# Reading the interface of a minibinder for a MerR-type protein

The target is an HTH merR-type domain-containing protein from Pseudomonadota.

Target sequence: MPETRPAMGIGELARQAGCKPETVRYYERIGLLQAATRTEGGQRRYGEHAVRRLTFIRHARDFGFSVPAVRELLAMSDRPDMPCQEVDAIARHHLEKVESRLQRLSALRDELRRMVDQCAGGKVENCRIIEALSAPGRLD

Starting minibinder: SPRIMRKLMLFGRMIMRDKFPEYFDEFDVEEEEDEDNDPLNDEEESLVDQVIDVIPAAKSFEEAVAGLMRVLRKA

The predicted pose of the binder on its target:
Amino acid sequence: MPETRPAMGIGELARQAGCKPETVRYYERIGLLQAATRTEGGQRRYGEHAVRRLTFIRHARDFGFSVPAVRELLAMSDRPDMPCQEVDAIARHHLEKVESRLQRLSALRDELRRMVDQCAGGKVENCRIIEALSAPGRLD
Amino acid sequence: SPRIMRKLMLFGRMIMRDKFPEYFDEFDVEEEEDEDNDPLNDEEESLVDQVIDVIPAAKSFEEAVAGLMRVLRKA
């Protein structure tokens, strides 16, 4: 039985990956997606590999990975002969960035939670913090 | 038209943020979702392709803004 993948157009690919067709063209332009094969009429055609790759790119971008970071992560998939030491270094680098982002988000969450709790408590000092931040040049 | 202008601005902003992230606030998550999925005509698609060409090729944020503005003026 032949394992031919269904060829699909840019609209169907975009729909399956949850993005716009112009986003697909953009990712092709900057090299994150491989160039589509073309019909005799010049229409783009994509296989199942393109769906998986685009879905990965979209999810990574949603999680806050930069385009250079996504390129690096895709390189591990594109080069199956990459040495394990190089894969480990790439993964550790991105893990450090994720940990740093989690720490900053956790600090922001804690600060916002304190503000909410202070307002819900109706305390005078909570109002003074807001008042102090509103006063020009008097933030100690 | 207002439709294509909005699409070009939102799409252009996304690409500029990808290339020049230092000009965008990390916590600016007020993403205006473009929920308009209706097809573009050939002229509109050409404008989108011009944005795709101009912004990634720009050497500076100022050059990218100027390029986007040139495309927007054609719309």
């Amino acid at each position: 039985m032949p394992e031919t993948r269904p060829a699909m157009g840019i609209g169907e690919l975009a729909r399956q990956a949850g993005c716009k067709p112009e986003t697909v063209r953009y990712y092709e332009r900057i090299g994150l997606l491989q160039a589509a094969t073309r019909t005799e009429g010049g229409q783009r055609r994509y296989g199942e590999h393109a769906v998986r790759r685009l879905t990965f790119i979209r999810h990574a971008r949603d999680f806050g990975f930069s385009v250079p970071a996504v390129r690096e992560l895709l390189a591990m998939s594109d080069r199956p002969d990459m040495p394990c030491q190089e894969v480990d270094a790439i993964a550790r680098h991105h893990l450090e960035k994720v940990e740093s982002r989690l720490q900053r988000l956790s600090a922001l969450r804690d600060e916002l939670r304190r503000m909410v709790d202070q307002c819900a408590g109706g305390k005078v000092e909570n109002c003074r913090i807001i008042e102090a931040l509103s006063a020009p040049g008097r933030l100690d | 038209s207002p439709r294509i202008m909005r699409k070009l601005m939102l799409f252009g902003r996304m690409i500029m943020r990808d290339k020049f992230p230092e000009y965008f606030d990390e916590f600016d998550v007020e993403e205006e979702e473009d929920e308009d999925n209706d097809p573009l005509n050939d002229e509109e698609e050409s404008l989108v392709d011009q944005v795709i060409d101009v912004i990634p090729a720009a050497k500076s944020f100022e050059e990218a803004v100027a390029g986007l503005m040139r495309v927007l003026r054609k719309a």

All structures and binding effects here are computed predictions, not experimental measurements.

## The binder's helices around target Arg25 and Tyr26

Trial 1 applies M14Y+D34W to the starting design. Binder Met14 rests against target Tyr26, while binder Asp34, in a loop, makes a backbone hydrogen bond with target Lys20. Predicted binding is much weaker. The variant has no reliable placement on the target; either bulky ring might crowd the interface.

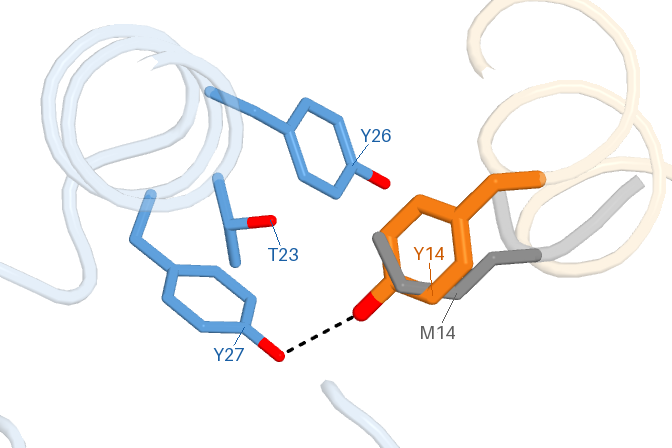
M14Y beside target Thr23, Tyr26 and Tyr27, with the old side chain gray, the new one orange and target residues blue. Here and below, any dashes link polar atoms that lie close in one sampled model; the description keeps to bonds found in a majority of the models.

Trial 2 is D18Y+I52L. Binder Asp18 hydrogen-bonds to target Tyr26, touches Val67 and forms a salt bridge with Arg61; binder Ile52 lies against target Arg25, Tyr26 and Arg29. The pair comes out far behind in the prediction. No dependable pose emerges, but tyrosine lacks the charge that paired with the target's arginine, a plausible cost.

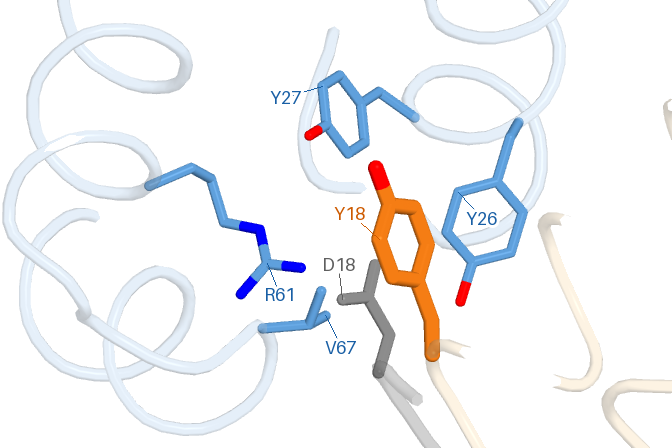
D18Y among target Tyr26, Tyr27, Arg61 and Val67.

Trial 3, V48L+D49I, edits the binder's second helix, where Val48 touches target Glu22 and Asp49 pairs with target Arg25. It underperforms badly in silico. The binding geometry is uncertain, though trading a salt bridge for hydrocarbon probably suits this charged patch poorly.

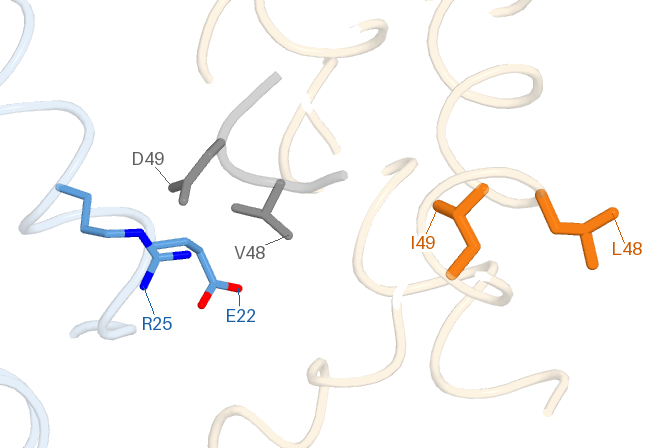
V48L+D49I laid onto the earlier pose, near target Glu22 and Arg25.

## The flanks at target Arg104 and Glu22

Trial 4 combines D18I+F27Y+I52K, changing binder Asp18 and Ile52 beside target Tyr26, along with binder Phe27, a loop residue against target Leu105 and Leu108. The combination is predicted to be very harmful. With no trustworthy pose, one can only suspect the lost acid, or repulsion between the new lysine and target Arg25 and Arg29.

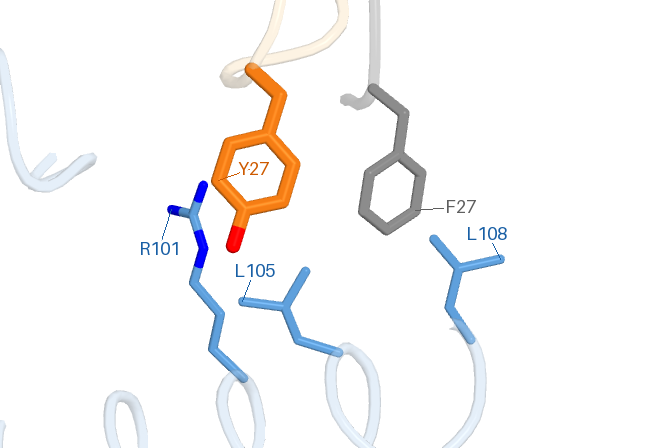
F27Y superimposed on the earlier pose, with target Arg101, Leu105 and Leu108.

Trial 5 makes E26I+P56D. Binder Glu26 forms a salt bridge with target Arg104, and binder Pro56 touches target Ile30. Predicted binding is weaker. The variant cannot be placed reliably, but both edits look mismatched: hydrocarbon where a charge was paired, and a charge where the partner was nonpolar.

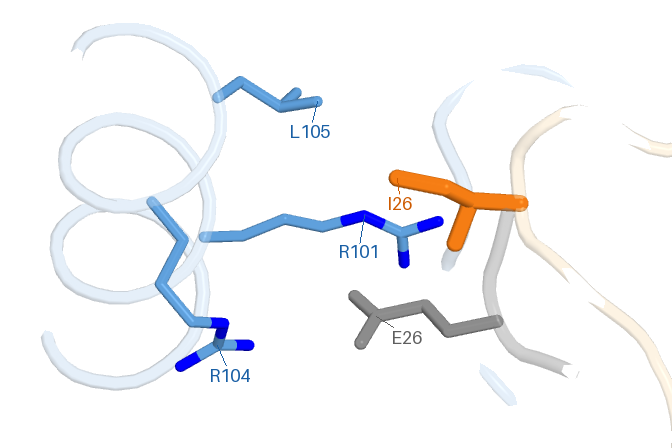
E26I near target Arg101, Arg104 and Leu105.

Trial 6 is K7R+E45V. Binder Lys7, in the first helix, sits near the like-charged target Lys20, and binder Glu45, in the second, pairs with target Arg25. This variant comes out ahead in the prediction and becomes the running best. Binder Arg7 remains near target Lys20 but now lies against target Glu22 in a salt bridge, and binder Met14 gains contact with target Thr23. Binder Val45 only grazes target Arg25. Arginine's longer reach may more than repay the lost pairing, although neither edit is tested alone.

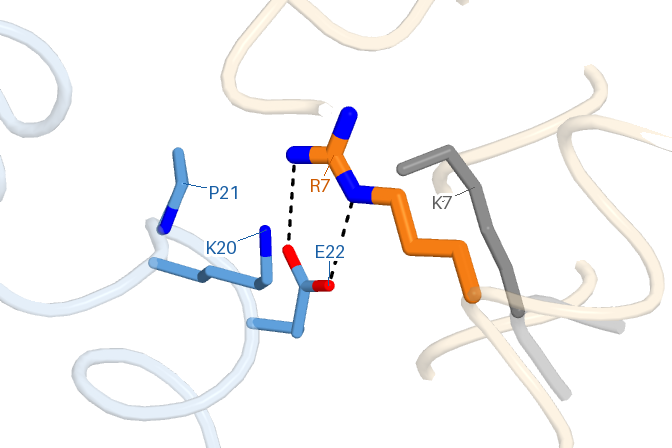
K7R beside target Lys20, Pro21 and Glu22.

Trial 7 adds M9Q+L40D to that design. Binder Met9 has no lasting target contact, and binder Leu40, in a loop, just brushes target Glu22. Predicted binding is far weaker. Binder Asp40 now puts negative charge near target Glu22, binder Arg7 loses its packing there, and binder Asp36 loses its backbone hydrogen bond with target Lys20. Repulsion between the acids is a likely contributor.

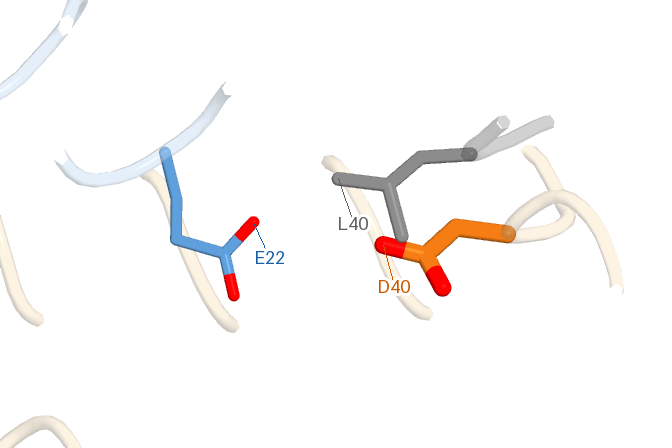
L40D next to target Glu22.

In trial 8, E26Y+L40S, binder Leu40 changes along with binder Glu26, which in the running best bridges to both target Arg101 and Arg104. The variant underperforms heavily in silico. Its position on the target is unresolved; losing the salt bridges or loosening the loop could each matter.

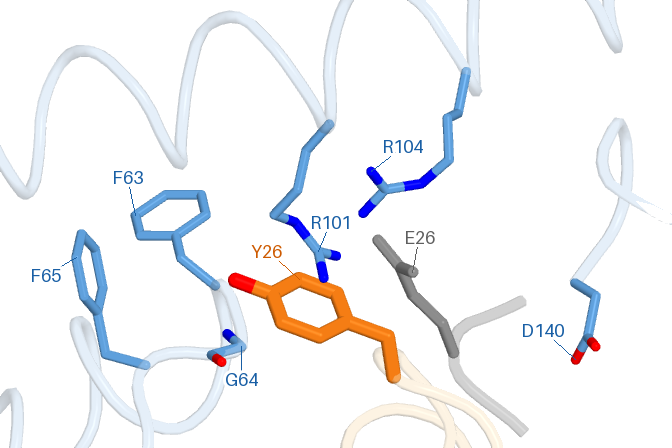
E26Y laid onto the earlier pose, near target Phe63, Phe65, Arg101 and Arg104.

Trial 9 brings R7V+I15R+N37Y. Binder Arg7 pairs with target Glu22, binder Ile15 leans on target Tyr26, and binder Asn37 hydrogen-bonds to target Lys20. Together the edits are predicted to be severely harmful. No convincing complex forms, perhaps because a salt bridge is removed just as a charge replaces a nonpolar contact.

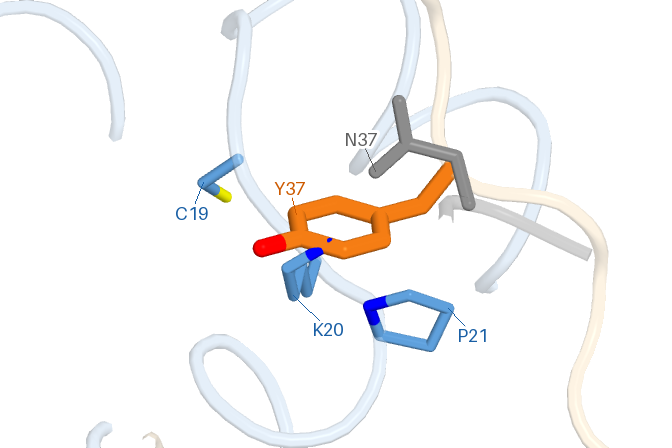
N37Y superimposed on the earlier pose, with target Cys19, Lys20 and Pro21.

Trial 10, E26M+V45S, replaces the binder's acid facing target Arg101 and Arg104, and its valine skimming target Arg25. It comes out behind in the prediction. Binder Ser45 hydrogen-bonds to target Arg25, but binder Met26 hardly reaches target Arg101. The new hydrogen bonding apparently does not make up for the lost charge pairing.

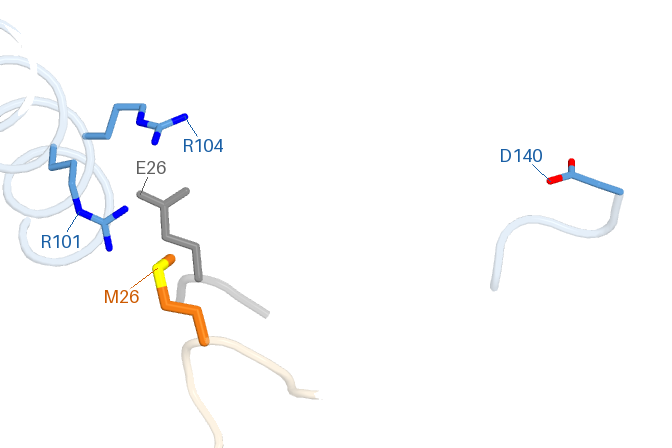
E26M near target Arg101, Arg104 and Asp140.

## The first helix and its neighboring loop

Trial 11 is I15V+N37R, at the binder's contacts with target Tyr26 and Lys20, respectively. Predicted binding is about the same, and the edits are not kept. Binder Val15 still meets target Tyr26, suggesting that a smaller nonpolar group suffices. Binder Arg37 hydrogen-bonds to the backbone of target Cys19, possibly offsetting the bond that binder Asp36 loses with target Lys20.

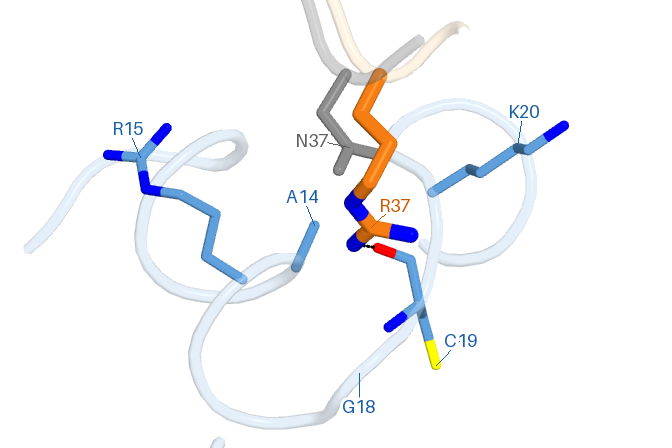
N37R beside target Gly18, Cys19 and Lys20.

Trial 12 makes F11L+M16L+D38G. Binder Phe11 lies against target Glu22 and Tyr26, while binder Met16 and Asp38 have no regular target partner. The variant outperforms the running best in silico and takes its place. Binder Leu11 keeps only the contact with target Glu22, binder Leu16 stays off the interface, and binder Gly38 lightly touches target Pro21. These contacts do not explain the gain.

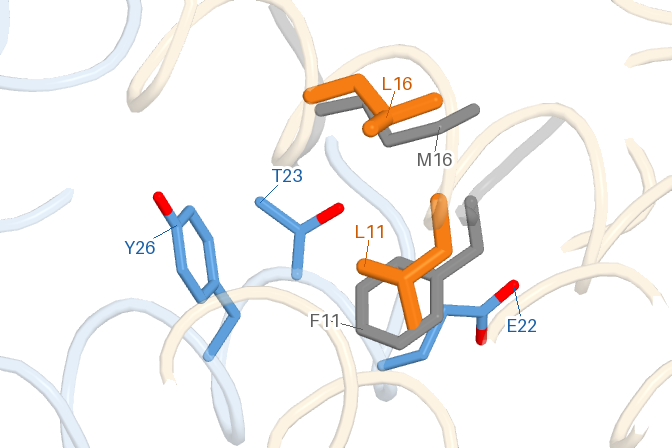
F11L+M16L with target Glu22, Thr23 and Tyr26.

Trial 13, D18Q+E26Q+I52F, changes the binder's acids paired with target Arg61, Arg101 and Arg104, and its isoleucine against target Arg25, Tyr26 and Arg29. Predicted binding is much weaker. Binder Phe52 keeps the same partners, but binder Gln18 retains only the hydrogen bond to target Tyr26, and binder Gln26 merely grazes target Asp140. Binder Phe27 also leaves target Leu105. Neutral amides cannot form salt bridges, which may explain much of the loss.

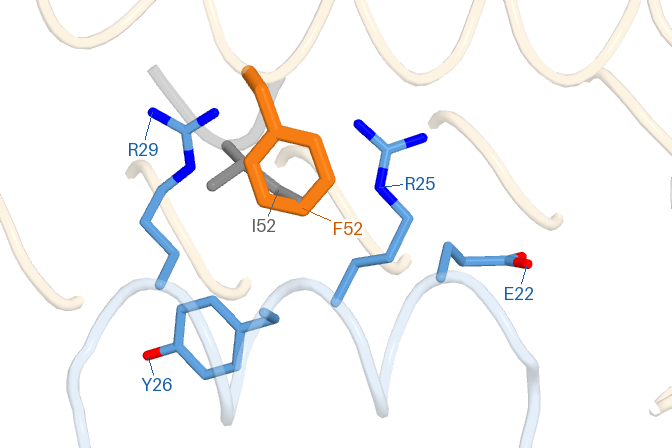
I52F among target Glu22, Arg25, Tyr26 and Arg29.

Trial 14 is D18E+E26N+E35W, editing the same two acids and binder Glu35, which is in slight contact with target Lys20. It comes out far behind in the prediction. Binder Glu18 keeps the salt bridge to target Arg61 but loses the hydrogen bond to target Tyr26. In the binder's loop, Asn26 has no steady partner, Trp35 adds little, and Phe27 slips off target Leu105. Length may matter as well as charge at binder position 18, though the other edits cloud that reading.

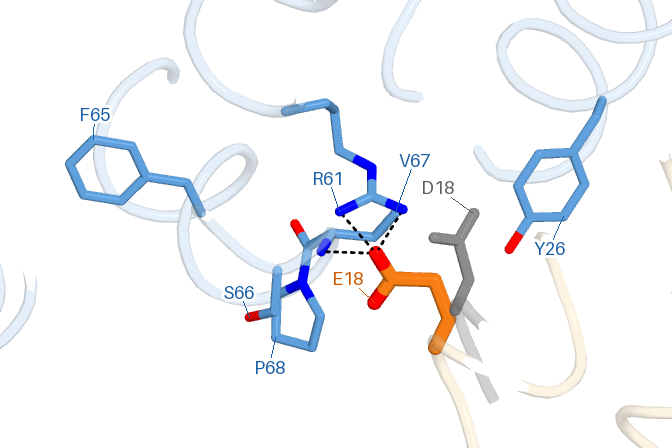
D18E near target Tyr26, Arg61 and Val67.

Trial 15 combines E26D+F27E+N37Y. Binder Glu26 pairs with target Arg101 and Arg104, binder Phe27 now rests on target Arg104 and Leu105, and binder Asn37 only skims target Cys19, Lys20 and Pro21. The set is predicted to be harmless, and the running best stands. Binder Asp26 and Glu27 make no lasting contact, while binder Tyr37 settles against target Cys19 and Lys20. Either the new ring compensates, or the contacts around target Arg104 matter less than earlier trials suggest.

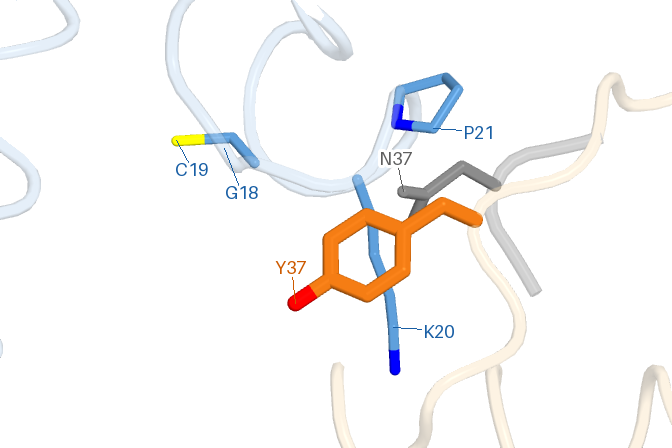
N37Y beside target Gly18, Cys19, Lys20 and Pro21.

Trial 16, D18I+N37D, replaces that lightly engaged binder asparagine together with binder Asp18, the partner of target Tyr26, Arg61 and Val67. In silico, it underperforms by a wide margin. Binder Ile18 touches the same three residues with neither hydrogen bond nor salt bridge, and binder Asp37 lies against target Lys20. Filling the space beside target Arg61 seems insufficient without the polar chemistry.

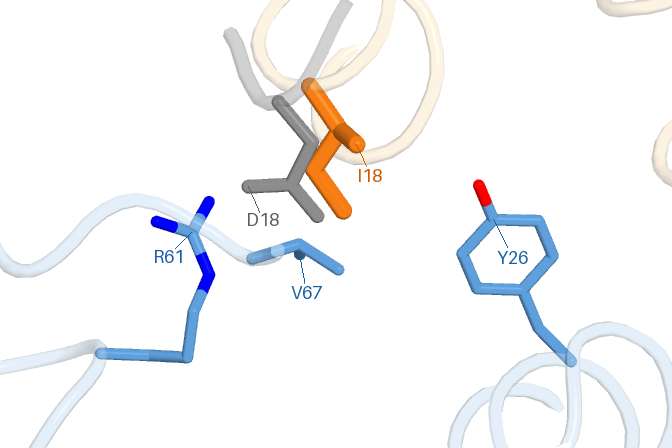
D18I among target Tyr26, Arg61 and Val67.

## The second helix and the target's Cys19 loop

Trial 17 makes V45A+G67A. Binder Val45 scarcely meets target Arg25, and binder Gly67, in the third helix, has no steady target contact. Predicted binding is essentially unchanged, so neither edit is carried forward. The alanines leave the contacts as they were, consistent with both positions contributing little.

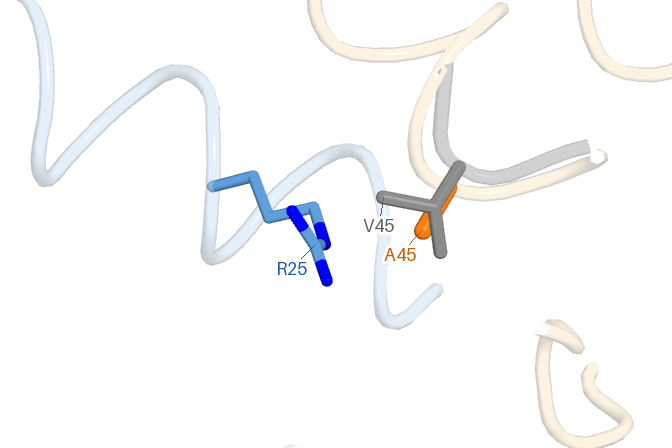
V45A next to target Arg25.

Trial 18 is N37F+P56L. Binder Asn37 brushes target Cys19, Lys20 and Pro21, and binder Pro56 by now has no stable contact. The pair is predicted to be helpful and gives the new running best. Binder Phe37 lies against target Cys19 and Lys20, and binder Leu56 reaches target Arg29 and Ile30. Binder Asp18 loses its packing with target Tyr26 but keeps the hydrogen bond, while binder Asp36 loses its bond to target Lys20. Added nonpolar contact probably outweighs these losses, since even lysine and arginine offer hydrocarbon stems to lean on.

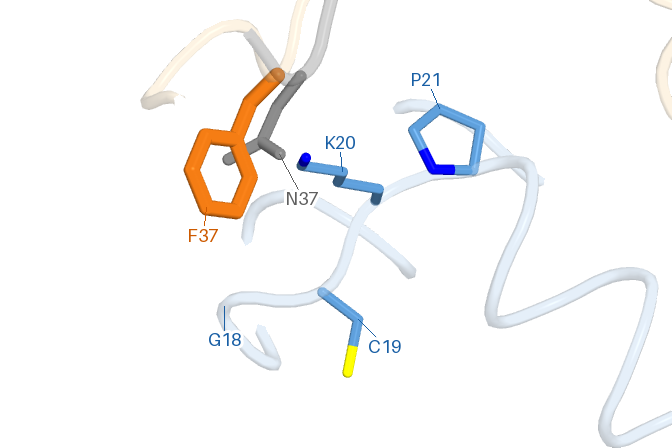
N37F beside target Gly18, Cys19, Lys20 and Pro21.

Trial 19 brings Y23D+V45F. Binder Tyr23, in a loop, has no regular target partner, and binder Val45 still grazes target Arg25. The variant comes out level in the prediction and is not adopted. Binder Asp23 stays unengaged, while binder Phe45 meets target Ile10, Pro21 and Arg25. Meanwhile, binder Glu26 loses its bridge to target Arg104, and binder Phe27 leaves target Leu105 and Leu108, so gains and losses may cancel.

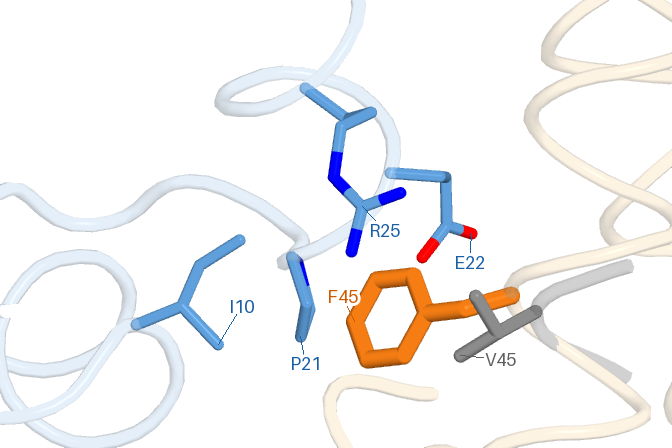
V45F among target Ile10, Pro21, Glu22 and Arg25.

## The whole interface

The best design overall comes from trial 18 and carries K7R+F11L+M16L+N37F+D38G+E45V+P56L. Its predicted binding is much stronger than that of the start, and its interface is modelled with confidence.

Final sequence: SPRIMRRLMLLGRMILRDKFPEYFDEFDVEEEEDEDFGPLNDEEVSLVDQVIDVILAAKSFEEAVAGLMRVLRKA

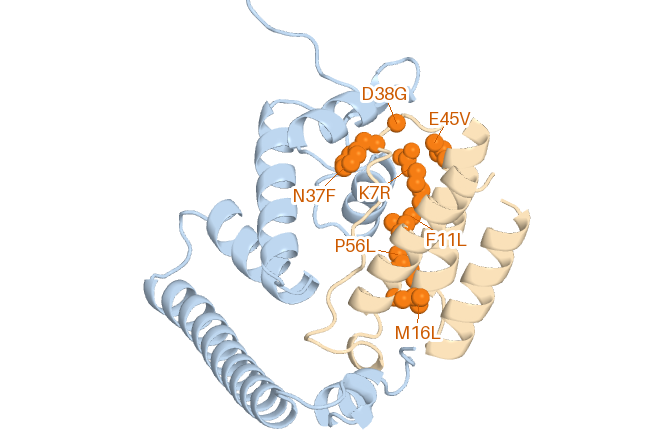
The final complex, with the target pale blue, the binder pale orange and side chains that differ from the start as orange spheres.

The predictions favor a nonpolar center bordered by matched charges. Binder Met14, Ile15 and Ile52 surround target Tyr26, with binder Leu11 and Val48 against target Glu22. Binder Arg7 pairs with target Glu22, and binder Asp49 and Asp53 with target Arg25 and Arg29. Aspartate appears best at binder position 18, where it engages both target Tyr26 and Arg61; every replacement fares far worse, though always alongside other edits.

At the edges, the favored designs place an aromatic ring at binder position 37, against target Cys19 and Lys20, and leucine at binder position 56, against target Arg29 and Ile30. Binder Glu26 and Phe27 suit the patch around target Arg104 but seem replaceable in one combination, and binder position 45 tolerates both small and large nonpolar groups. The predictions argue against adding an acid near target Glu22, removing the charge facing target Arg61, or putting positive charges into the nonpolar center.